The target is a TetR family transcriptional regulator from Tessaracoccus.

Target sequence: MTPPTKGEQTRRRILETASTLFSQKSFDAVSMRVIAKEAGVDPALISHYFGSKEGLFEAMLEQSVGVDAIAAEMFSGDVTGLGATMVRVAEQLWASEAGKGVIAIMRRAFADDSQLVRQFATKALLGRLVERLPNDEDGMLRASLVATQMSGLLFARHVLRIEPLASLTADQVVALIGPAVQHYLTGELSDRR

Starting minibinder: MSKASESHKKYRKSILKELKKAIKKLADAMDSGDEESAGETAFEVVFLFFLYLALEALDNNRK

Backbone model:
């Protein structure tokens, strides 16, 4: 792993500061001036790196879901137990400041018992997302099943807070859900006739 | 290289591009105050994120 340059360190510090502020406050309540003050940088530097508050928010999320870095670390070792590892990484990511922000966004969208909650509960939204994916390979089917399971776990456990699932520890969730994810990744999918 | 490996690599790049687009849509929805769109797009970001990771895992298993 190559150590970050000084500019990369400063950019990362700004994004970490922003993650904390956006997780605590609405988007409108967070200003680039406040972020600059908290990060100890000139506001002009934030404008230079990110252009706008929207650009900063976008970059913050991209850093937090840095899929290349996460994948490299997660898959650099023994590939047995990938299902358990994926659930563990997911639970860690959801507990991060950026993950808490994403969860808060979804909770606000479901603040009342709305039509949107019913759509998620009926698989309608998931069905529309899966239908846009190519389905001409076993790999894509397996990946879609994993994505469905993991996004469903997030939604039920952290957005809707359905008990007893919401109160399980991360270790318990890994033990219970990891085998299902592992099965989708490497198991024999049934042929139904 | 195999045809399946080339297809998975192309899909992973395409999904990553869609993930970045979804993140931008989320930022735009947040800025406009459209909470319904923000919630739907946030879910899409999560789904695409795990879709990408699963494709990466499948590629590593095929090595």
């Amino acid at each position: 792993m190559t150590p970050p340059t000084k500019g990369e360190q400063t950019r990362r510090r700004i994004l970490e500061t922003a993650s904390t502020l956006f997780s605590q406050k609405s988007f409108d309540a967070v200003s680039m001036r406040v972020i600059a003050k908290e990060a100890g940088v000139d506001p002009a530097l934030i404008s230079h790196y990110f252009g706008s508050k929207e650009g900063l928010f976008e970059a913050m999320l991209e850093q937090s879901v840095g899929v290349d870095a996460i994948a490299a670390e997660m898959f650099s070792g023994d590939v047995t137990g990938l299902g358990a590892t994926m659930v563990r990484v997911a639970e860690q990511l959801w507990a991060s400041e950026a993950g808490k922000g994403v969860i808060a966004i979804m909770r606000r969208a479901f603040a009342d018992d709305s039509q949107l909650v019913r759509q998620f509960a009926t698989k309608a939204l998931l069905g529309r997302l899966v239908e846009r994916l190519p389905n001409d390979e076993d790999g894509m089917l397996r990946a879609s099943l994993v994505a469905t399971q993991m996004s469903g776990l997030l939604f039920a456990r952290h957005v809707l807070r359905i008990e007893p699932l919401a109160s399980l520890t991360a270790d318990q969730v890994v033990a219970l859900i990891g085998p299902a994810v592992q099965h989708y990744l490497t198991g024999e999918l049934s042929d139904r006739r | 290289m195999s045809k399946a490996s080339e297809s998975h690599k192309k899909y992973r790049k395409s999904i990553l591009k869609e993930l970045k687009k979804a993140i931008k849509k989320l930022a735009d929805a947040m800025d406009s105050g459209d909470e319904e769109s923000a919630g739907e797009t946030a879910f899409e970001v999560v789904f695409l994120f795990f879709l990408y990771l699963a494709l990466e895992a499948l590629d590593n298993n095929r090595k």

All structures and binding outcomes described here are computed predictions, not measurements.

## Candidate 1

Glutamate in place of Lys20, leucine in place of Phe43 and proline in place of Leu53 are together expected to reduce affinity relative to the starting binder, which remains the parent. In its second helix, Phe43 lies against target Phe120, Leu126 and Leu129, and Leu53 meets target Met74. The candidate cannot be placed reliably. Proline may disrupt the helix, but its effect is not isolated.

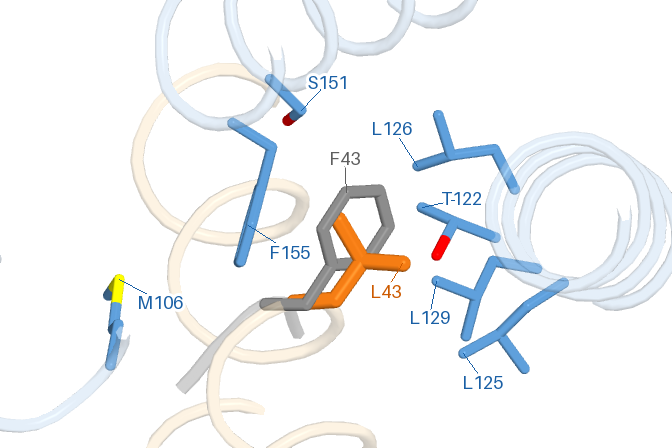
Leucine (orange) in place of binder Phe43 (gray), with target residues in blue, including Leu126, Leu129 and Ser151. Here and below, any dashes link polar atoms that lie close in one sampled model; a bond that most other predictions lack is treated as absent in the text.

## Candidate 2

Tryptophan in place of Lys13, isoleucine in place of Leu58 and alanine in place of Asn61 are expected to enhance affinity, and all are carried forward. Ile58 keeps leucine's contacts, Ala61 settles against target Val79, and binder Arg62 gains a salt bridge to target Asp138. Neither residue at position 13 makes a persistent contact, so the benefit may come from a better-seated C-terminus.

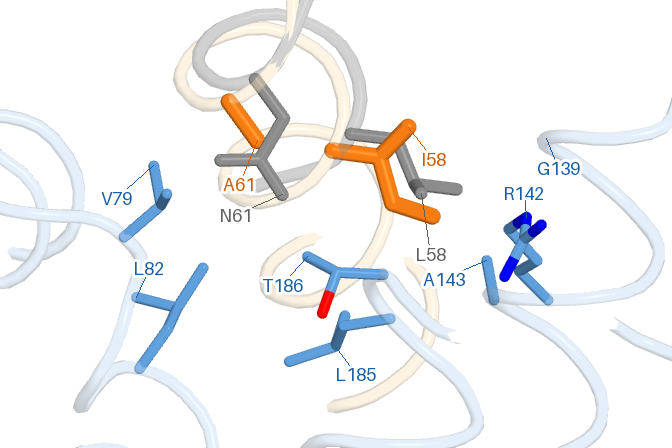
Isoleucine and alanine in place of binder Leu58 and Asn61, with target Val79, Arg142 and Leu185.

## Candidate 3

With phenylalanine in place of Glu18 and threonine in place of Met30, affinity is expected to fall. The parent's Met30, in the first helix, reaches target Phe27, Phe57 and Ile105. Short, polar threonine probably suits this hydrophobic patch poorly, although no dependable structure confirms it.

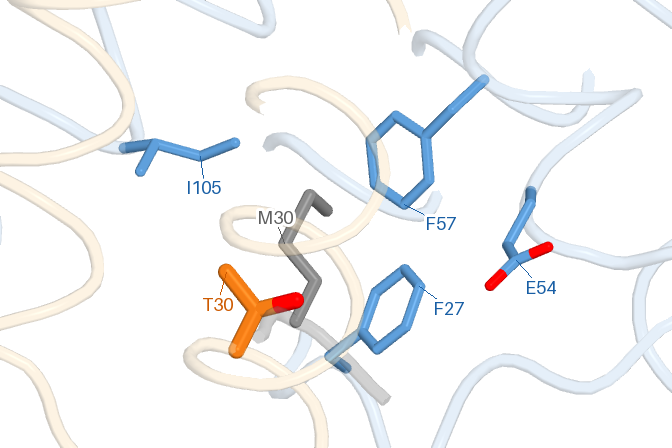
Threonine in place of binder Met30, with target Phe27, Phe57 and Ile105.

## Candidate 4

Phenylalanine in place of Val46 and glutamate in place of Leu48 are expected to leave affinity about unchanged, and neither is kept. The ring retains target Trp94 and Leu154 while adding Leu93, Val102 and Met106, and Glu48 pairs with target Arg132. Binder Phe43 and Glu44 lose target Leu129, perhaps offsetting these gains.

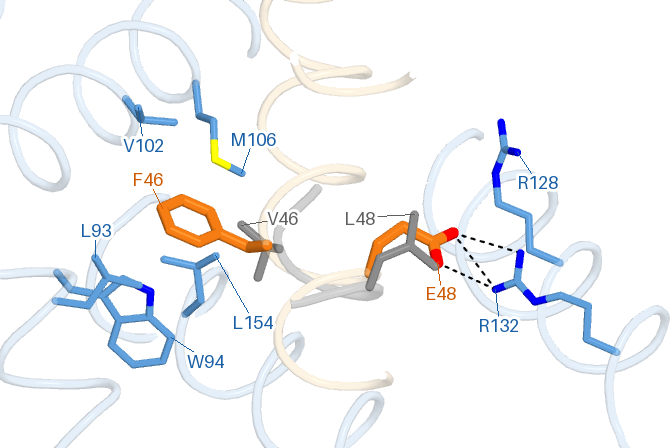
Phenylalanine and glutamate in place of binder Val46 and Leu48, with target Trp94, Met106 and Arg132.

## Candidate 5

Methionine in place of Ala38, with leucine in place of Ala54, is expected to reduce affinity sharply. In the parent, Ala38 grazes target Ile105 and Ala54 fits against target Ala143 and Val146. Larger side chains may crowd these sites, though the candidate's placement is uncertain.

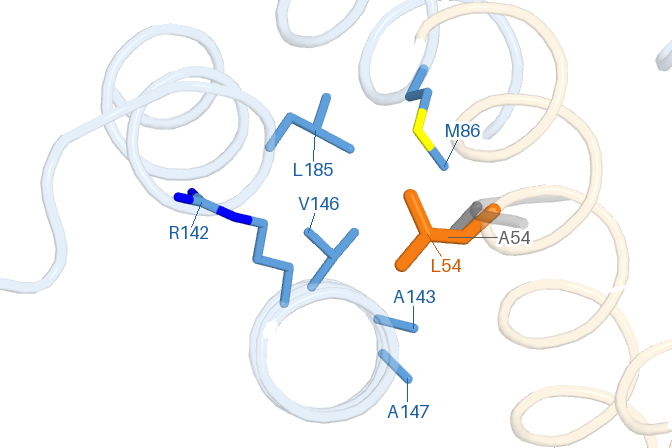
Leucine in place of binder Ala54, with target Met86, Ala143 and Val146.

## Candidate 6

A single replacement, methionine in place of Gly39, is expected to reduce affinity. The glycine lightly brushes target Ile105, Met106, Ala109 and Phe110. No reliable complex emerges, possibly because the second helix passes too close to the target here to admit a long side chain.

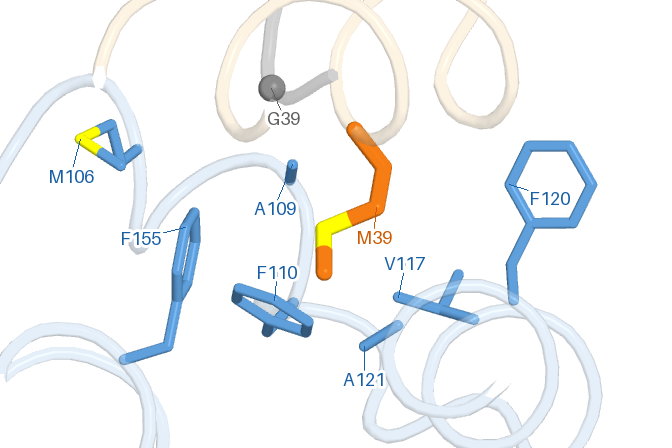
Methionine in place of binder Gly39, with target Met106, Ala109 and Phe110.

## Candidate 7

A large reduction in affinity is expected from phenylalanine in place of Met30 and leucine in place of Phe47. The parent's Phe47 spans a hydrophobic target surface including Leu126, Leu129, Val130 and Leu133. Leucine may cover it less fully, or a rigid ring may fit poorly where flexible Met30 meets target Phe27 and Phe57. Without a trustworthy structure, the cause remains open.

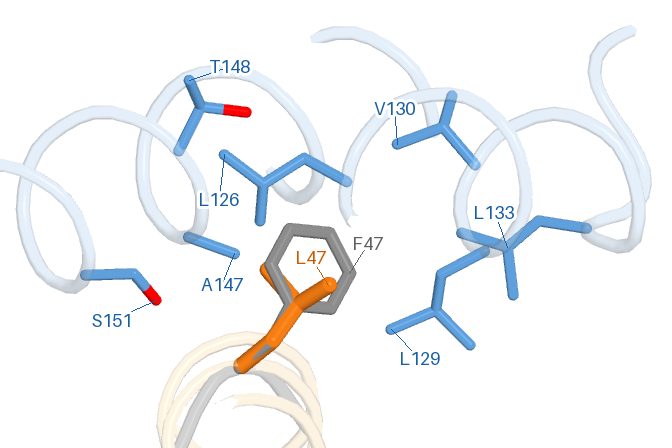
Leucine in place of binder Phe47, with target Leu126, Leu129 and Leu133.

## Candidate 8

Tryptophan in place of Phe50 and lysine in place of Leu51 are expected to reduce affinity greatly. The parent's Phe50 nestles among target Ala90, Trp94, Ala147 and Met150, and Leu51 touches target Leu133, Ala143 and Ala147. The new arrangement is unresolved, but either an oversized ring or a charge among nonpolar residues could be responsible.

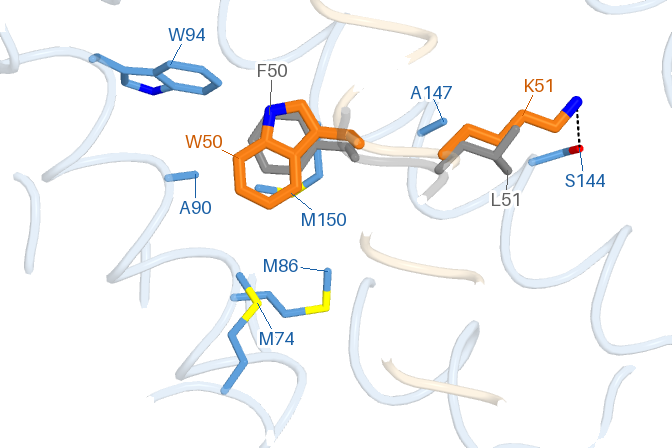
Tryptophan and lysine in place of binder Phe50 and Leu51, with target Trp94, Ala147 and Met150.

## Candidate 9

Glutamine in place of Ala27 is expected to reduce affinity. The parent's alanine only skims target Glu54, and the candidate has no well-defined placement, so the contacts do not explain the loss.

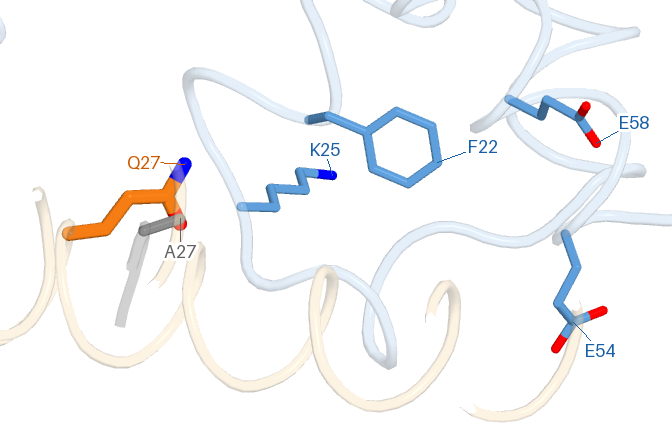
Glutamine in place of binder Ala27, with target Glu54 and Glu58.

## Candidate 10

Lysine in place of Glu56 and tyrosine in place of Asn60 are expected to enhance affinity, and this candidate becomes the parent. Lys56 keeps the contact with target Phe75 and adds salt bridges to target Glu58 and Glu62. Where asparagine hardly reaches the target, Tyr60 rests on its Phe75 and Val79 and hydrogen-bonds to the backbone of its Phe75 and Gly77.

Charge complementarity and aromatic packing may both contribute. The binder also shifts, bringing its Lys9 onto target Glu54 and drawing its Met30 away from target Phe27.

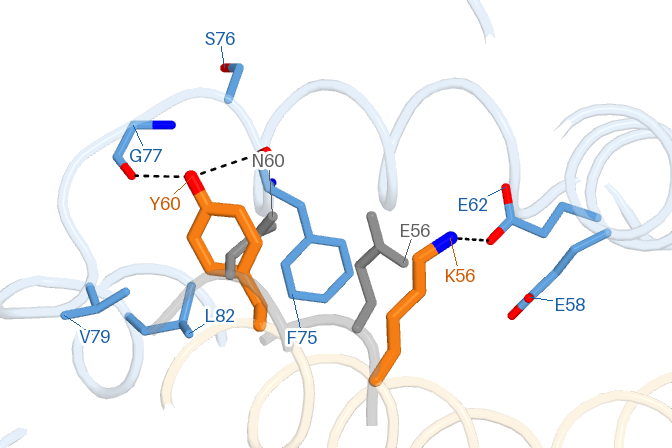
Lysine and tyrosine in place of binder Glu56 and Asn60, with target Glu58, Glu62 and Phe75.

## Candidate 11

Little change in affinity is expected from phenylalanine in place of Tyr52, so the parent stands. Removing the hydroxyl eliminates hydrogen bonds to target Glu58 and Glu62, while the ring lies against target Glu62 and Val67. Those bonds appear to bring little net benefit.

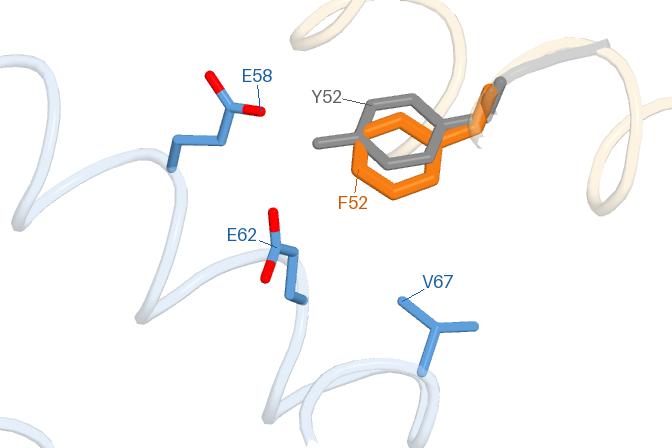
Phenylalanine in place of binder Tyr52, with target Glu58, Glu62 and Val67.

## Candidate 12

Tyrosine in place of Lys20, leucine in place of Phe47 and glutamine in place of Leu53 leave expected affinity similar and are not adopted. Position 20 trades target Ser64 and Val65 for Phe27, Phe57 and Met60, while binder Trp13 loses target Phe27. Leu47 gives up the ring's packing, and Gln53 still meets target Met74. New contacts along the first helix may compensate for the losses.

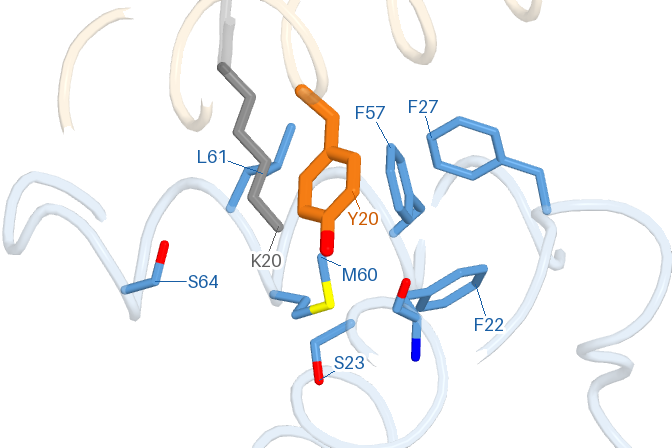
Tyrosine in place of binder Lys20, with target Phe27, Phe57 and Met60.

## Candidate 13

Restoring leucine in place of Ile58 is expected to make little difference to affinity, and isoleucine stays. Both isomers touch target Arg142, Ala143 and Leu185, suggesting that this position is not the main source of the gain in candidate 2.

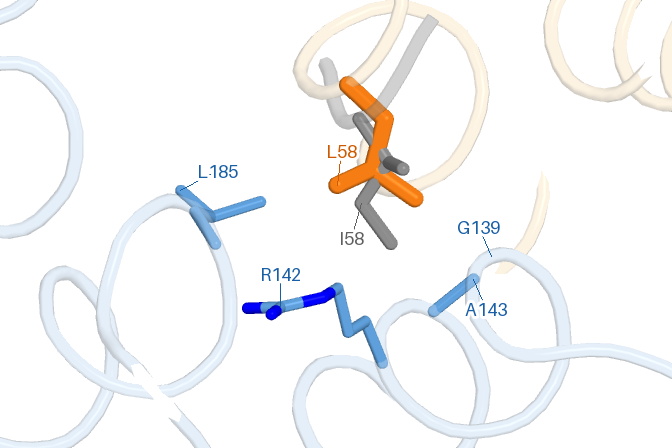
Leucine in place of binder Ile58, with target Arg142, Ala143 and Leu185.

## Candidate 14

With leucine in place of Val46 and methionine in place of Leu55, affinity is expected to hold steady, and the parent is retained. Position 46 exchanges target Trp94 for Met106 while keeping Leu154, and position 55 stays on target Met140 and Ala143. Both sites seem tolerant of different hydrophobic shapes.

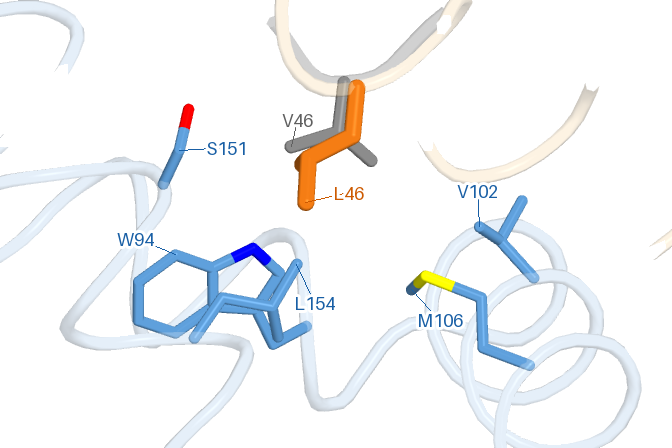
Leucine in place of binder Val46, with target Trp94, Met106 and Leu154.

## Candidate 15

Arginine in place of Ser7 is expected to enhance affinity greatly, and it is carried forward. Near the binder's N-terminus, serine scarcely reaches target Pro134 and Asn135, whereas the long, positive arginine forms a salt bridge with Glu137 in the same loop. Binder His8 also gains a hydrogen bond to that glutamate. Securing this loop plausibly outweighs the contacts that binder Tyr11 loses.

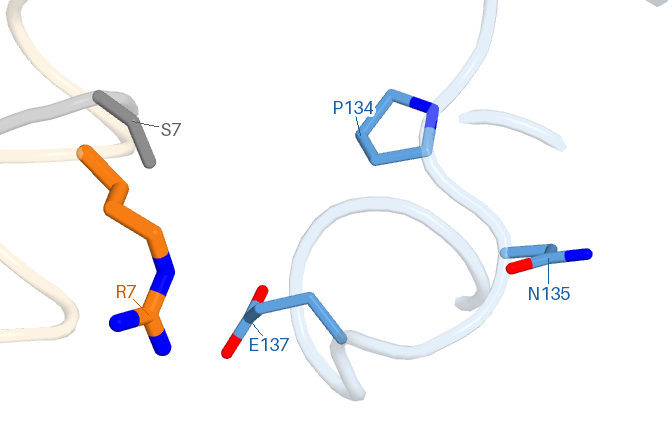
Arginine in place of binder Ser7, with target Pro134, Asn135 and Glu137.

## Candidate 16

Aspartate in place of Glu40 and leucine in place of Tyr52 are expected to reduce affinity. Asp40 preserves the contact with target Leu125, but Leu52 loses tyrosine's hydrogen bonds and its packing against target Glu62 and Val67. Since phenylalanine is tolerated here, the missing ring is a likely cause, although aspartate may contribute.

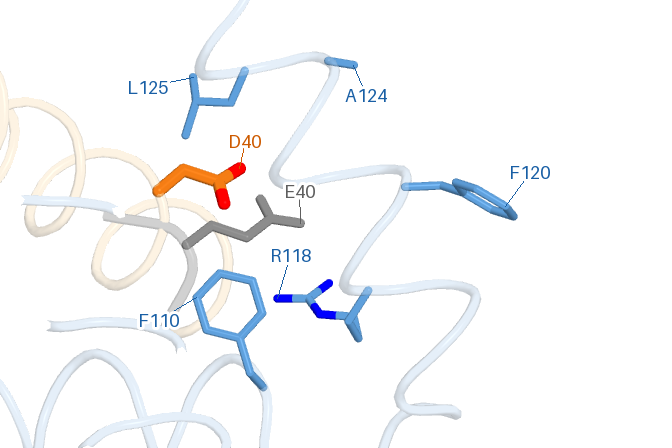
Aspartate in place of binder Glu40, with target Phe120, Ala124 and Leu125.

## The resulting design

Candidate 15 is the best overall, with predicted binding far better than that of the starting design. It carries the replacements Arg7, Trp13, Lys56, Ile58, Tyr60 and Ala61.

Final sequence: MSKASERHKKYRWSILKELKKAIKKLADAMDSGDEESAGETAFEVVFLFFLYLALKAIDYARK

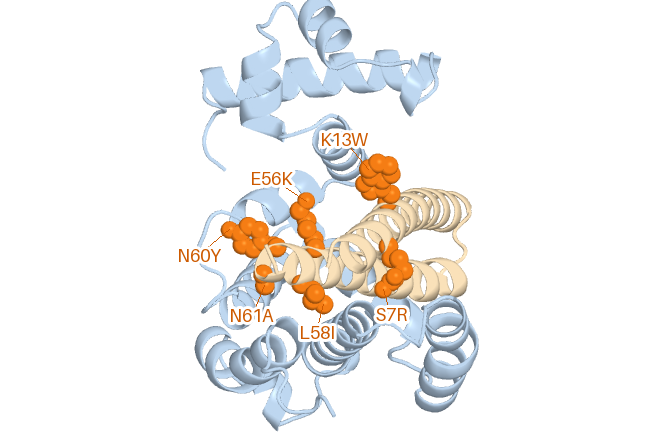
The final complex, with the target pale blue, the binder pale orange and side chains that differ from the start as orange spheres.

The predictions favor a hydrophobic second helix, in which binder Phe43, Phe47, Phe49, Phe50 and Leu51 cover the target's nonpolar surface. Binder positions 46, 55 and 58 accept alternative hydrophobic residues, while position 52 appears to prefer an aromatic ring. On the first helix, Met30 touches target Ile105, and Trp13, at first without a steady partner, ends up against target Phe27, Phe57 and Leu61.

Around this core, the predictions favor positive side chains facing the target's acids: Arg7 toward target Glu137, the clearest individual gain, Lys56 toward target Glu58 and Glu62, and Arg62 toward target Asp138. Binder Tyr60 adds both packing and backbone hydrogen bonds near target Phe75.

The predictions disfavor the larger residues tried at binder Ala27 and Gly39. On the less direct evidence of combined replacements, they also argue against replacing binder Met30, adding bulk at positions 38, 50 or 54, placing a charge at position 51, or introducing proline into the second helix.